# Nanobody variants against a RelE/StbE family toxin

The target is an addiction module toxin of the RelE/StbE family from Caldicellulosiruptor, possibly a single domain of it. The binder is a 115-residue nanobody, numbered sequentially and not by an antibody scheme. All structures and binding effects here are computed, and none is measured.

Target sequence: MGTSDKFNIILSKSAYKYLQRLPQNIRKRIATIIEEELSQDPFSSSKIKPLHGKLEGFYRYKESDLRIIYKVEKEQLTVYIYEIGPRGDIYKK

Starting design: QLQLVESGGGLVQAGGSMRLSCAASRNIAGYTMGWHRQAPGKQRELVAKILFEAPTYADSVKGRFTISRDNTKNTVYLQMNSLKVEDTAVYYCAAYDYFDNRLYWGQGTQVTVSS

Structure prediction before any mutation:
């Protein structure tokens, strides 16, 4: 978010609200991933896979039973966090 | 508009400690809060930020600085320990609003570390 991060982070309202509902220890873990890993390198982790079909152009980061679905706007150096949720629910959208 | 006011800066001897405060004009719960600094002739750089309970630090300050927030007081803190002359800078409080994609800045507070 500052000048030293490679990518700015934007959270969708639904992703933000989901984080608010999580137990504090899990929320801290997910927020750390977003602000430390994804803001620096949204591509390289083994926990990241590109998505296809209706979510073509999006990525998912897998953390335990949760998924972070996001898109990277390379020209604006921005990671847009589209959705956070459990595996089964997040792909039905 | 969200307004941010820094305080707590001043002169401190190298090896010493200092705590900065940033008072916000409204509820900060929905923001990533942060501290940046700008030394003379240098570009402004991120020092620390905090999203919910998750702090992130620049490598140059890890282990020495601690960011924290008290949402009930609408205040963000930067505890600076083991200060070095190269930490001398104007320190700015910042808030990022995810819903508006806007960045708010305070006016800055000077920190001067003497040898």
């Amino acid at each position: 978010m500052g000048t030293s991060d490679k990518f700015n982070i934007i959270l969708s309202k639904s992703a933000y609200k989901y984080l608010q509902r999580l137990p504090q220890n899990i929320r801290k873990r997910i927020a750390t991933i977003i602000e430390e890993e994804l803001s620096q390198d949204p591509f390289s982790s083994s926990k990241i896979k590109p998505l296809h079909g209706k979510l073509e152009g999006f990525y998912r980061y897998k953390e335990s039973d949760l998924r972070i679905i996001y898109k990277v706007e390379k020209e604006q150096l921005t990671v847009y966090i589209y959705e956070i949720g459990p595996r089964g629910d997040i792909y039905k959208k | 508009q969200l307004q941010l006011v820094e305080s707590g800066g001043g002169l401190v001897q190298a090896g010493g400690s200092m705590r900065l405060s940033c008072a916000a004009s409204r509820n900060i719960a929905g923001y990533t809060m942060g501290w940046h600094r700008q030394a003379p002739g240098k570009q402004r750089e991120l020092v620390a930020k905090i999203l919910f309970e998750a702090p992130t630090y620049a490598d140059s300050v890890k282990g020495r600085f601690t960011i924290s927030r008290d949402n009930t007081k609408n205040t963000v803190y930067l505890q600076m320990n083991s200060l070095k002359v190269e930490d001398t800078a104007v320190y700015y409080c910042a808030a990022y609003d995810y819903f508006d994609n806007r960045l708010y800045w305070g006016q800055g507070t000077q920190v001067t570390v003497s040898s």

The starting design sits on the target mainly through CDR2 and CDR3. In CDR2, Leu51, Phe52, Glu53 and Ala54 lie against the target's helices, while Lys49 forms salt bridges with target Asp5 and Glu35. In CDR3, Tyr96, Tyr98 and Asn101 meet the target strand running from Ile9 to Leu11, and Phe99 rests on target Lys13 and Tyr16.

## Trial 1

Two CDR2 mutations come together: leucine 51 to isoleucine and alanine 54 to aspartate. Leu51 lies against target Ala31 and Glu35, and Ala54 against target Ala31 and Thr32.

The pair ranks lower than the starting design and is dropped. The variant cannot be placed reliably on the target. Branching near the backbone at position 51, or a charge pressed against the helix at 54, could be responsible.

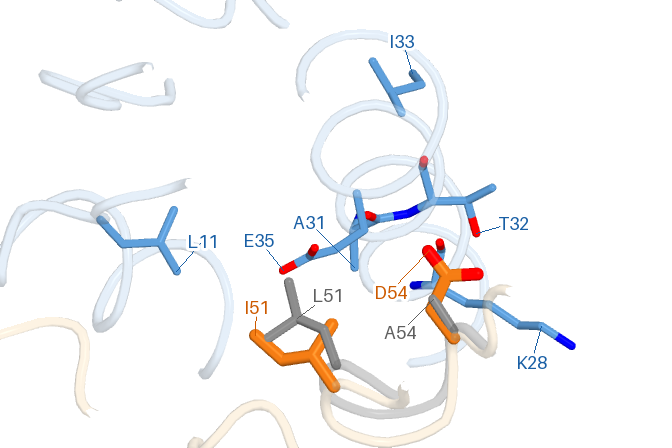
Leucine 51 to isoleucine and alanine 54 to aspartate, overlaid on the earlier pose, with old side chains gray, new ones orange and target residues, including Ala31, Thr32 and Glu35, blue. These views use one predicted model apiece and draw its polar contacts as dashes; the discussion ignores those that don't recur across predictions.

## Trial 2

The mutation is glutamate 53 to aspartate, in CDR2. Glu53 forms a salt bridge with target Arg27 and leans on target Gln24 and Lys28.

Predicted affinity falls, so Glu53 stays. No dependable pose emerges. Aspartate keeps the charge but is one methylene shorter, which suggests that reach matters here.

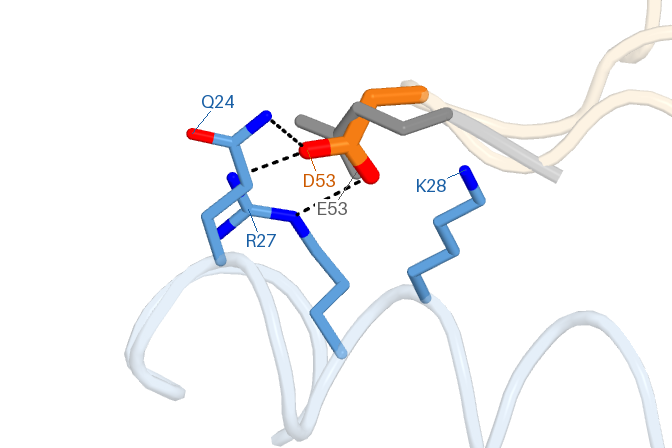
Glutamate 53 to aspartate, beside target Gln24, Arg27 and Lys28.

## Trial 3

In CDR3, this trial changes tyrosine 96 to methionine. Tyr96 hydrogen-bonds to the backbone of target Ile9.

The mutation is predicted to be harmless but brings no gain, and the starting design stands. Met96 only grazes target Ile9 and Ile10, so the hydrogen bond appears dispensable.

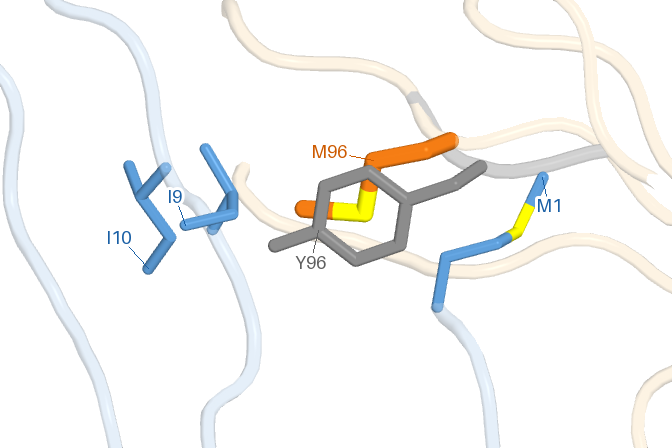
Tyrosine 96 to methionine, with target Met1, Ile9 and Ile10.

## Trial 4

Leucine 51 to phenylalanine in CDR2 is paired with asparagine 101 to glycine in CDR3. Leu51 contacts target Ala31 and Glu35, and Asn101 rests on target Ile10.

Predicted binding is much stronger, and this becomes the best design so far. Phe51 keeps leucine's contacts and adds target Leu11 and Ile34, while Gly101 only brushes target Ile10. Binder Tyr98 gains a backbone-to-backbone hydrogen bond with target Leu11 and contact with target Tyr16, though binder Lys49, Phe52 and Thr56 lose some packing. The ring plausibly fills a hydrophobic space between helix and strand, but this trial alone cannot divide the credit.

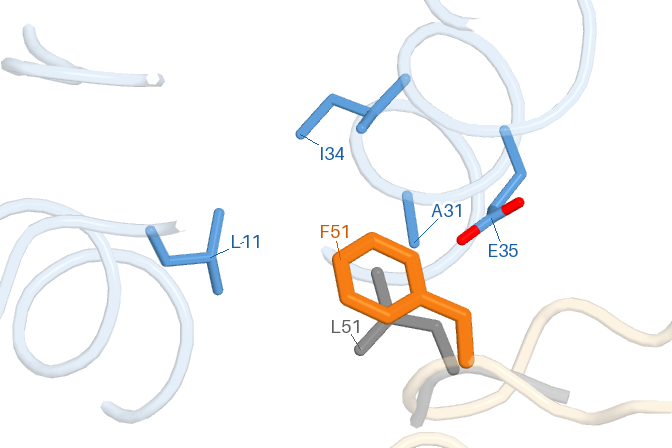
Leucine 51 to phenylalanine, among target Leu11, Ala31, Ile34 and Glu35.

## Trial 5

The mutations are methionine 33 to tyrosine in CDR1 and tyrosine 98 to glutamate in CDR3. Met33 has no consistent target contact. Tyr98 pairs with the backbone of target Leu11 and lies against that residue and target Tyr16.

The combination is computed to be strongly unfavorable and is set aside. Its position on the target is uncertain. A carboxylate probably suits this nonpolar patch poorly, although a bulkier residue 33 could also disturb the nanobody's fold.

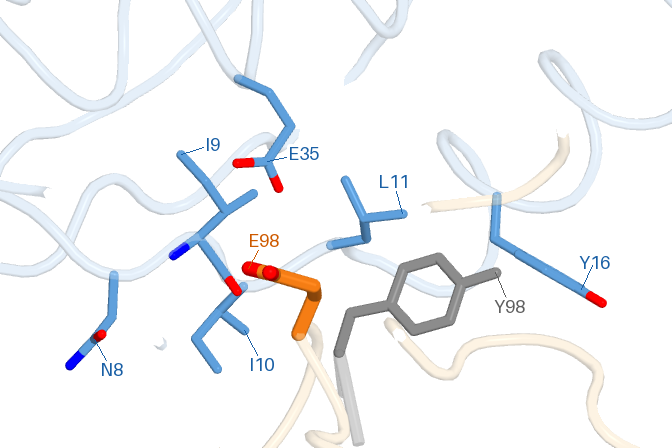
Tyrosine 98 to glutamate, overlaid on the earlier pose near target Ile10, Leu11 and Tyr16.

## Trial 6

Glutamate 53 to methionine accompanies tyrosine 98 to phenylalanine. Binder Glu53 makes the salt bridge to target Arg27, and Tyr98 sits on target Leu11 and Tyr16.

The variant ranks far lower than the best design so far and is discarded. It has no trustworthy pose. One mutation removes a charge and the other a hydroxyl, and either loss, or both, could account for the drop.

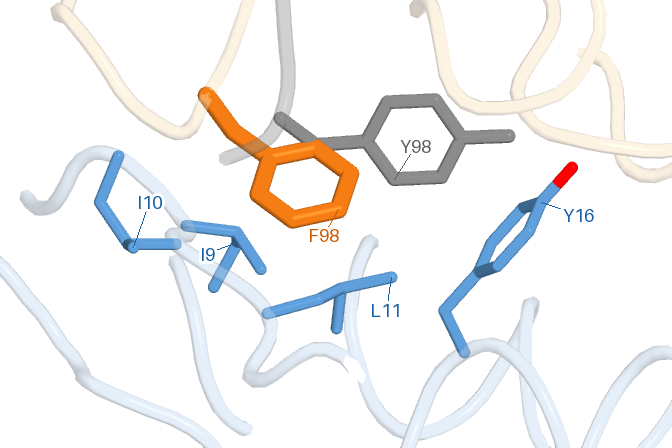
Tyrosine 98 to phenylalanine, overlaid on the earlier pose near target Ile9, Ile10, Leu11 and Tyr16.

## Trial 7

This trial combines alanine 58 to glycine in CDR2 with tyrosine 96 to histidine. Ala58 makes no lasting target contact, while Tyr96 rests on target Ile9 and hydrogen-bonds to its backbone.

Predicted affinity rises, and both mutations are carried forward. Gly58 lightly touches target Thr3, His96 skims target Asn8 and Ile9, and binder Phe51 gains contact with target Ile9. The loops may settle differently, but these contacts do not show which mutation helps.

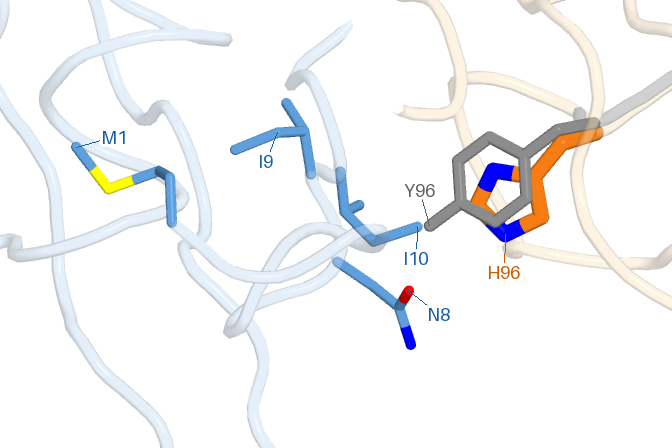
Tyrosine 96 to histidine, with target Met1, Asn8, Ile9 and Ile10.

## Trial 8

The single mutation is histidine 96 to arginine. His96 has only glancing contact with target Asn8 and Ile9.

The change is predicted to be helpful, and Arg96 joins the best design so far. It lies against target Met1, at the N-terminus. The site may accommodate a side chain without a ring more easily, and the new contact need not be the cause.

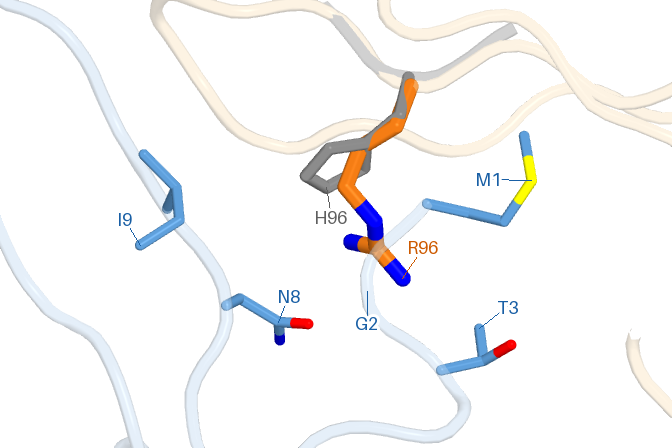
Histidine 96 to arginine, near target Met1, Gly2, Thr3 and Asn8.

## Trial 9

Two aromatic residues change: phenylalanine 52 to leucine and phenylalanine 99 to tyrosine. Phe52 in CDR2 nestles among target Leu11, Tyr16, Leu19, Arg27 and Ala31. Phe99 in CDR3 covers target Ser12, Lys13 and Tyr16.

Predicted binding is weaker, so both phenylalanines stay. Leu52 retains only target Ala31, whereas Tyr99 keeps the old contacts, and binder Ala29 gains a backbone hydrogen bond to target Tyr16. Lost packing at 52 is the likelier cause, though it is not isolated.

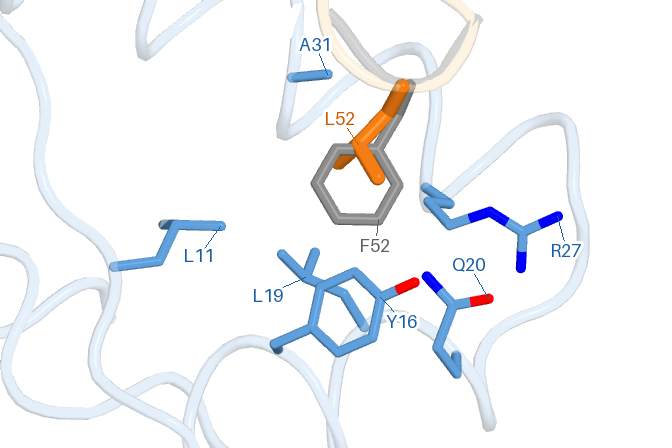
Phenylalanine 52 to leucine, among target Leu11, Tyr16, Leu19, Arg27 and Ala31.

## Trial 10

Phenylalanine 51 to tyrosine comes with leucine 103 to aspartate in CDR3. Phe51 contacts target Leu11, Ala31, Ile34 and Glu35, and Leu103 just reaches target Met1.

The pair ranks about level with the best design so far and is not adopted. Tyr51 keeps the helix contacts but not target Leu11, Asp103 remains marginal, and binder Arg96 gains a hydrogen bond to target Asn8. Keeping an aromatic ring at 51 may be enough to preserve the fit.

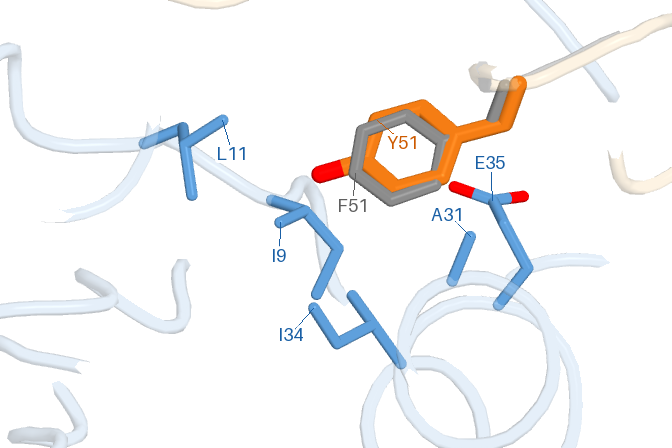
Phenylalanine 51 to tyrosine, with target Leu11, Ala31, Ile34 and Glu35.

## Trial 11

The mutations are alanine 29 to phenylalanine in CDR1 and phenylalanine 51 to isoleucine. Ala29 grazes target Tyr16, while Phe51 spans from target Leu11 to the helix bearing Ala31, Ile34 and Glu35.

Predicted affinity falls sharply, and neither is kept. Phe29 still only grazes target Tyr16, and Ile51 makes faint contact with target Tyr16, Ala31 and Glu35. Binder Phe52 loses target Leu11 and Ala31, and new hydrogen bonds from binder Gly30 and Lys49 apparently do not compensate. Isoleucine probably underfills the ring's space, though Phe29 may contribute.

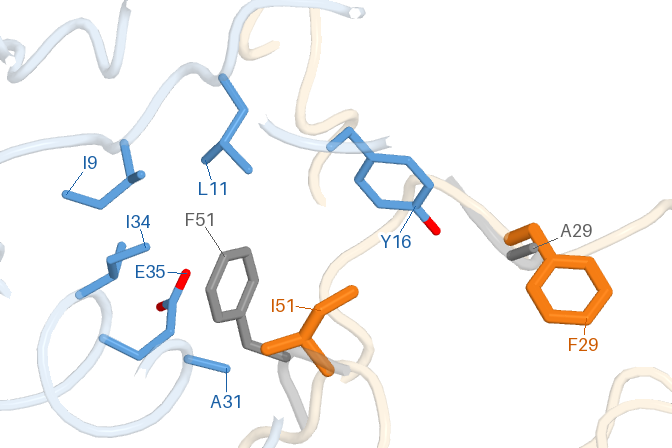
Phenylalanine 51 to isoleucine and alanine 29 to phenylalanine, with target Leu11, Tyr16, Ala31 and Glu35.

## Trial 12

This trial changes phenylalanine 51 to asparagine alone. The ring sits against target Leu11, Ala31, Ile34 and Glu35.

The mutation is predicted to be very harmful, so Phe51 remains. Asn51 contacts only target Glu35, with which it forms a hydrogen bond, and binder Phe52 loses target Leu11. A small polar group seems a poor substitute for broad hydrophobic contact.

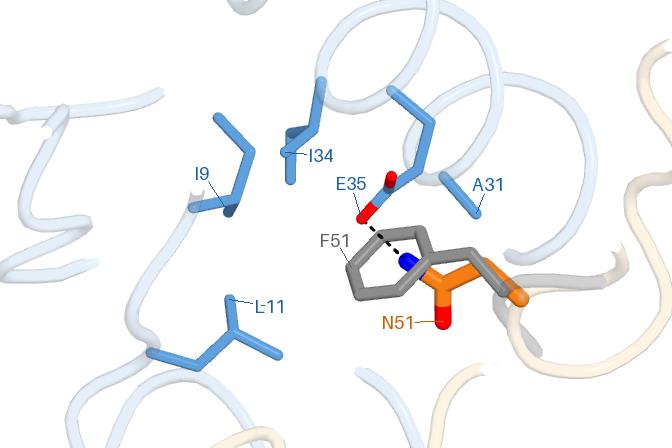
Phenylalanine 51 to asparagine, beside target Leu11, Ala31, Ile34 and Glu35.

## Trial 13

The mutation is arginine 96 to threonine. Arg96 lies against target Met1.

Predicted binding is essentially unchanged, and Arg96 is retained. Thr96 has no persistent target contact, so neither arginine's charge nor its packing appears necessary. The contacts do not explain why histidine fares worse here.

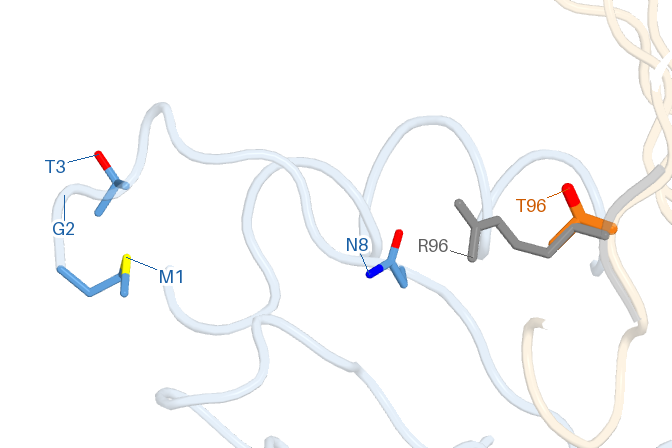
Arginine 96 to threonine, near target Met1, Gly2, Thr3 and Asn8.

## Trial 14

Threonine 32 to glutamine in CDR1 is combined with leucine 103 to phenylalanine. Binder Thr32 brushes target Met1 and Glu35, and Leu103 brushes target Met1.

The pair is computed to be neutral and is not carried forward. Gln32 hardly reaches target Glu35, while Phe103 settles against target Met1. Hydrogen bonds appear from binder Ala29 to target Tyr16 and from binder Arg96 to target Ile9. These additions seem to be worth little.

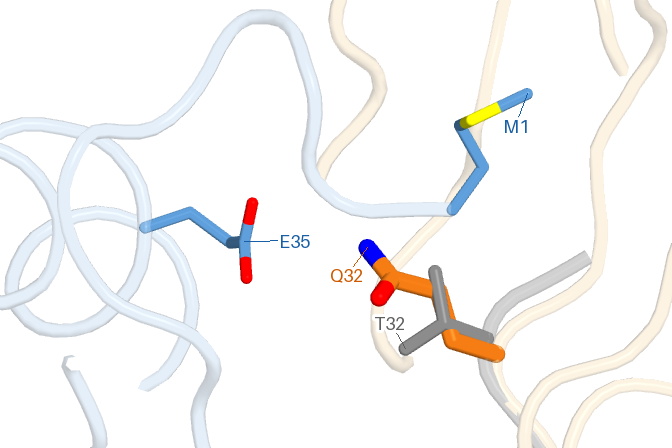
Binder threonine 32 to glutamine, with target Met1 and Glu35.

## Trial 15

Here threonine 32 to tyrosine accompanies phenylalanine 99 to aspartate. Binder Thr32 lightly touches target Met1 and Glu35, and Phe99 lies over target Ser12, Lys13 and Tyr16.

Predicted binding is much weaker, and both are dropped. Tyr32 rests on target Ile9 and Glu35 and hydrogen-bonds to the latter, but Asp99 only skims target Ile10 and Leu11. Losing the ring at 99 is the more plausible cause, although Tyr32 is not tested separately.

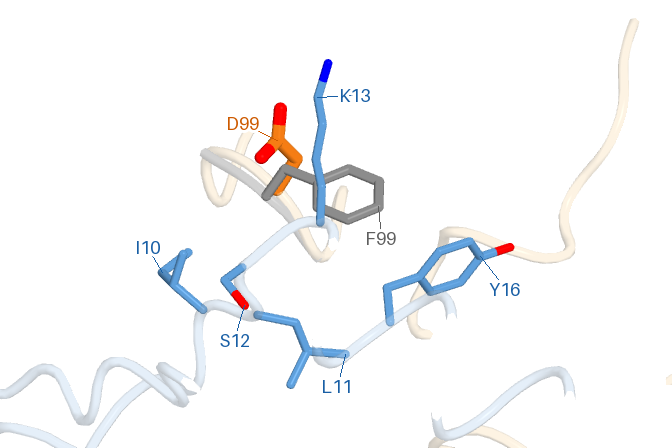
Phenylalanine 99 to aspartate, near target Ser12, Lys13 and Tyr16.

## Trial 16

In CDR3, the mutation is alanine 95 to leucine. Ala95 makes only slight contact with target Met1.

The variant ranks far lower, and Ala95 stays. Leu95 has no stable target contact, so the interface offers little explanation. The larger side chain may crowd the base of CDR3 and shift the loop.

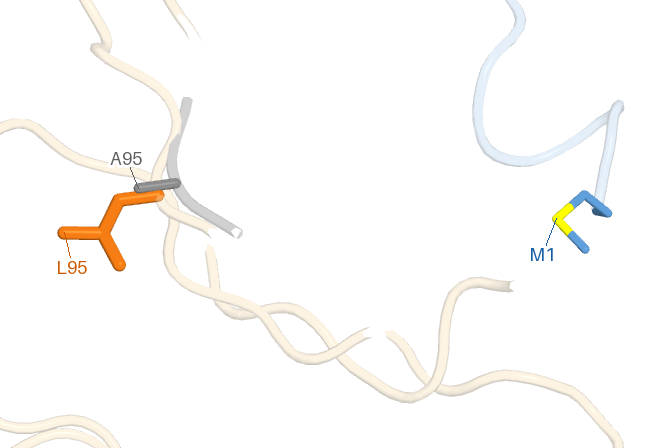
Alanine 95 to leucine, with target Met1.

## Trial 17

This trial changes phenylalanine 51 to leucine, the starting residue. Phe51 touches target Leu11, Ala31, Ile34 and Glu35.

The reversal is computed to be highly unfavorable and is rejected. Leu51 keeps the helix contacts but misses target Leu11, and binder Phe52 loses target Leu11 and Ala31. This isolates position 51 and supports Phe51 as a major source of the gain in trial 4. Since Tyr51 also misses target Leu11 without an evident penalty, the ring's bulk and its support of Phe52 probably matter more than that one contact.

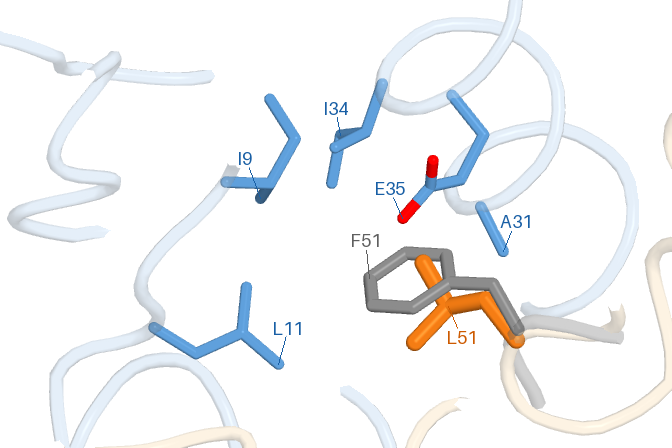
Phenylalanine 51 to leucine, among target Leu11, Ala31, Ile34 and Glu35.

## The best design and what the target wants

The best design overall comes from trial 8: QLQLVESGGGLVQAGGSMRLSCAASRNIAGYTMGWHRQAPGKQRELVAKIFFEAPTYGDSVKGRFTISRDNTKNTVYLQMNSLKVEDTAVYYCAARDYFDGRLYWGQGTQVTVSS

It differs from the start by leucine 51 to phenylalanine, alanine 58 to glycine, tyrosine 96 to arginine and asparagine 101 to glycine. Its predicted binding is far stronger, and its interface is modelled with confidence.

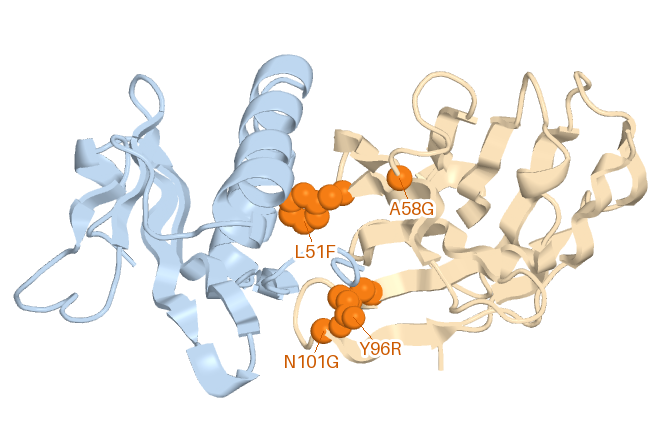
The whole final complex, with the target pale blue, the binder pale orange and the side chains that differ from the start as orange spheres.

The predictions favor a cluster of aromatic binder residues where the target's strand meets its helices. The clearest preference is for a ring at position 51: phenylalanine works and tyrosine appears tolerated, while leucine and asparagine fare much worse. Phe52 fills the adjoining space by target Tyr16 and Leu19, Tyr98 pairs with the backbone of target Leu11, and Phe99 covers target Ser12, Lys13 and Tyr16. All three look worth keeping, though that evidence comes from paired mutations.

Around this cluster, the predictions favor the reach of glutamate at binder position 53, facing target Arg27, and a small residue at 95. Binder Lys49 keeps its salt bridges to target Asp5 and Glu35 but is never varied. Position 96 takes arginine or threonine about equally, 103 appears permissive, and the separate value of the glycines at 58 and 101 is unknown.

The predictions argue against shrinking the binder's interface rings, shortening Glu53 or enlarging Ala95 and, less certainly, against acidic residues at 54, 98 and 99. Extra hydrogen bonds do not appear to make up for lost aromatic packing.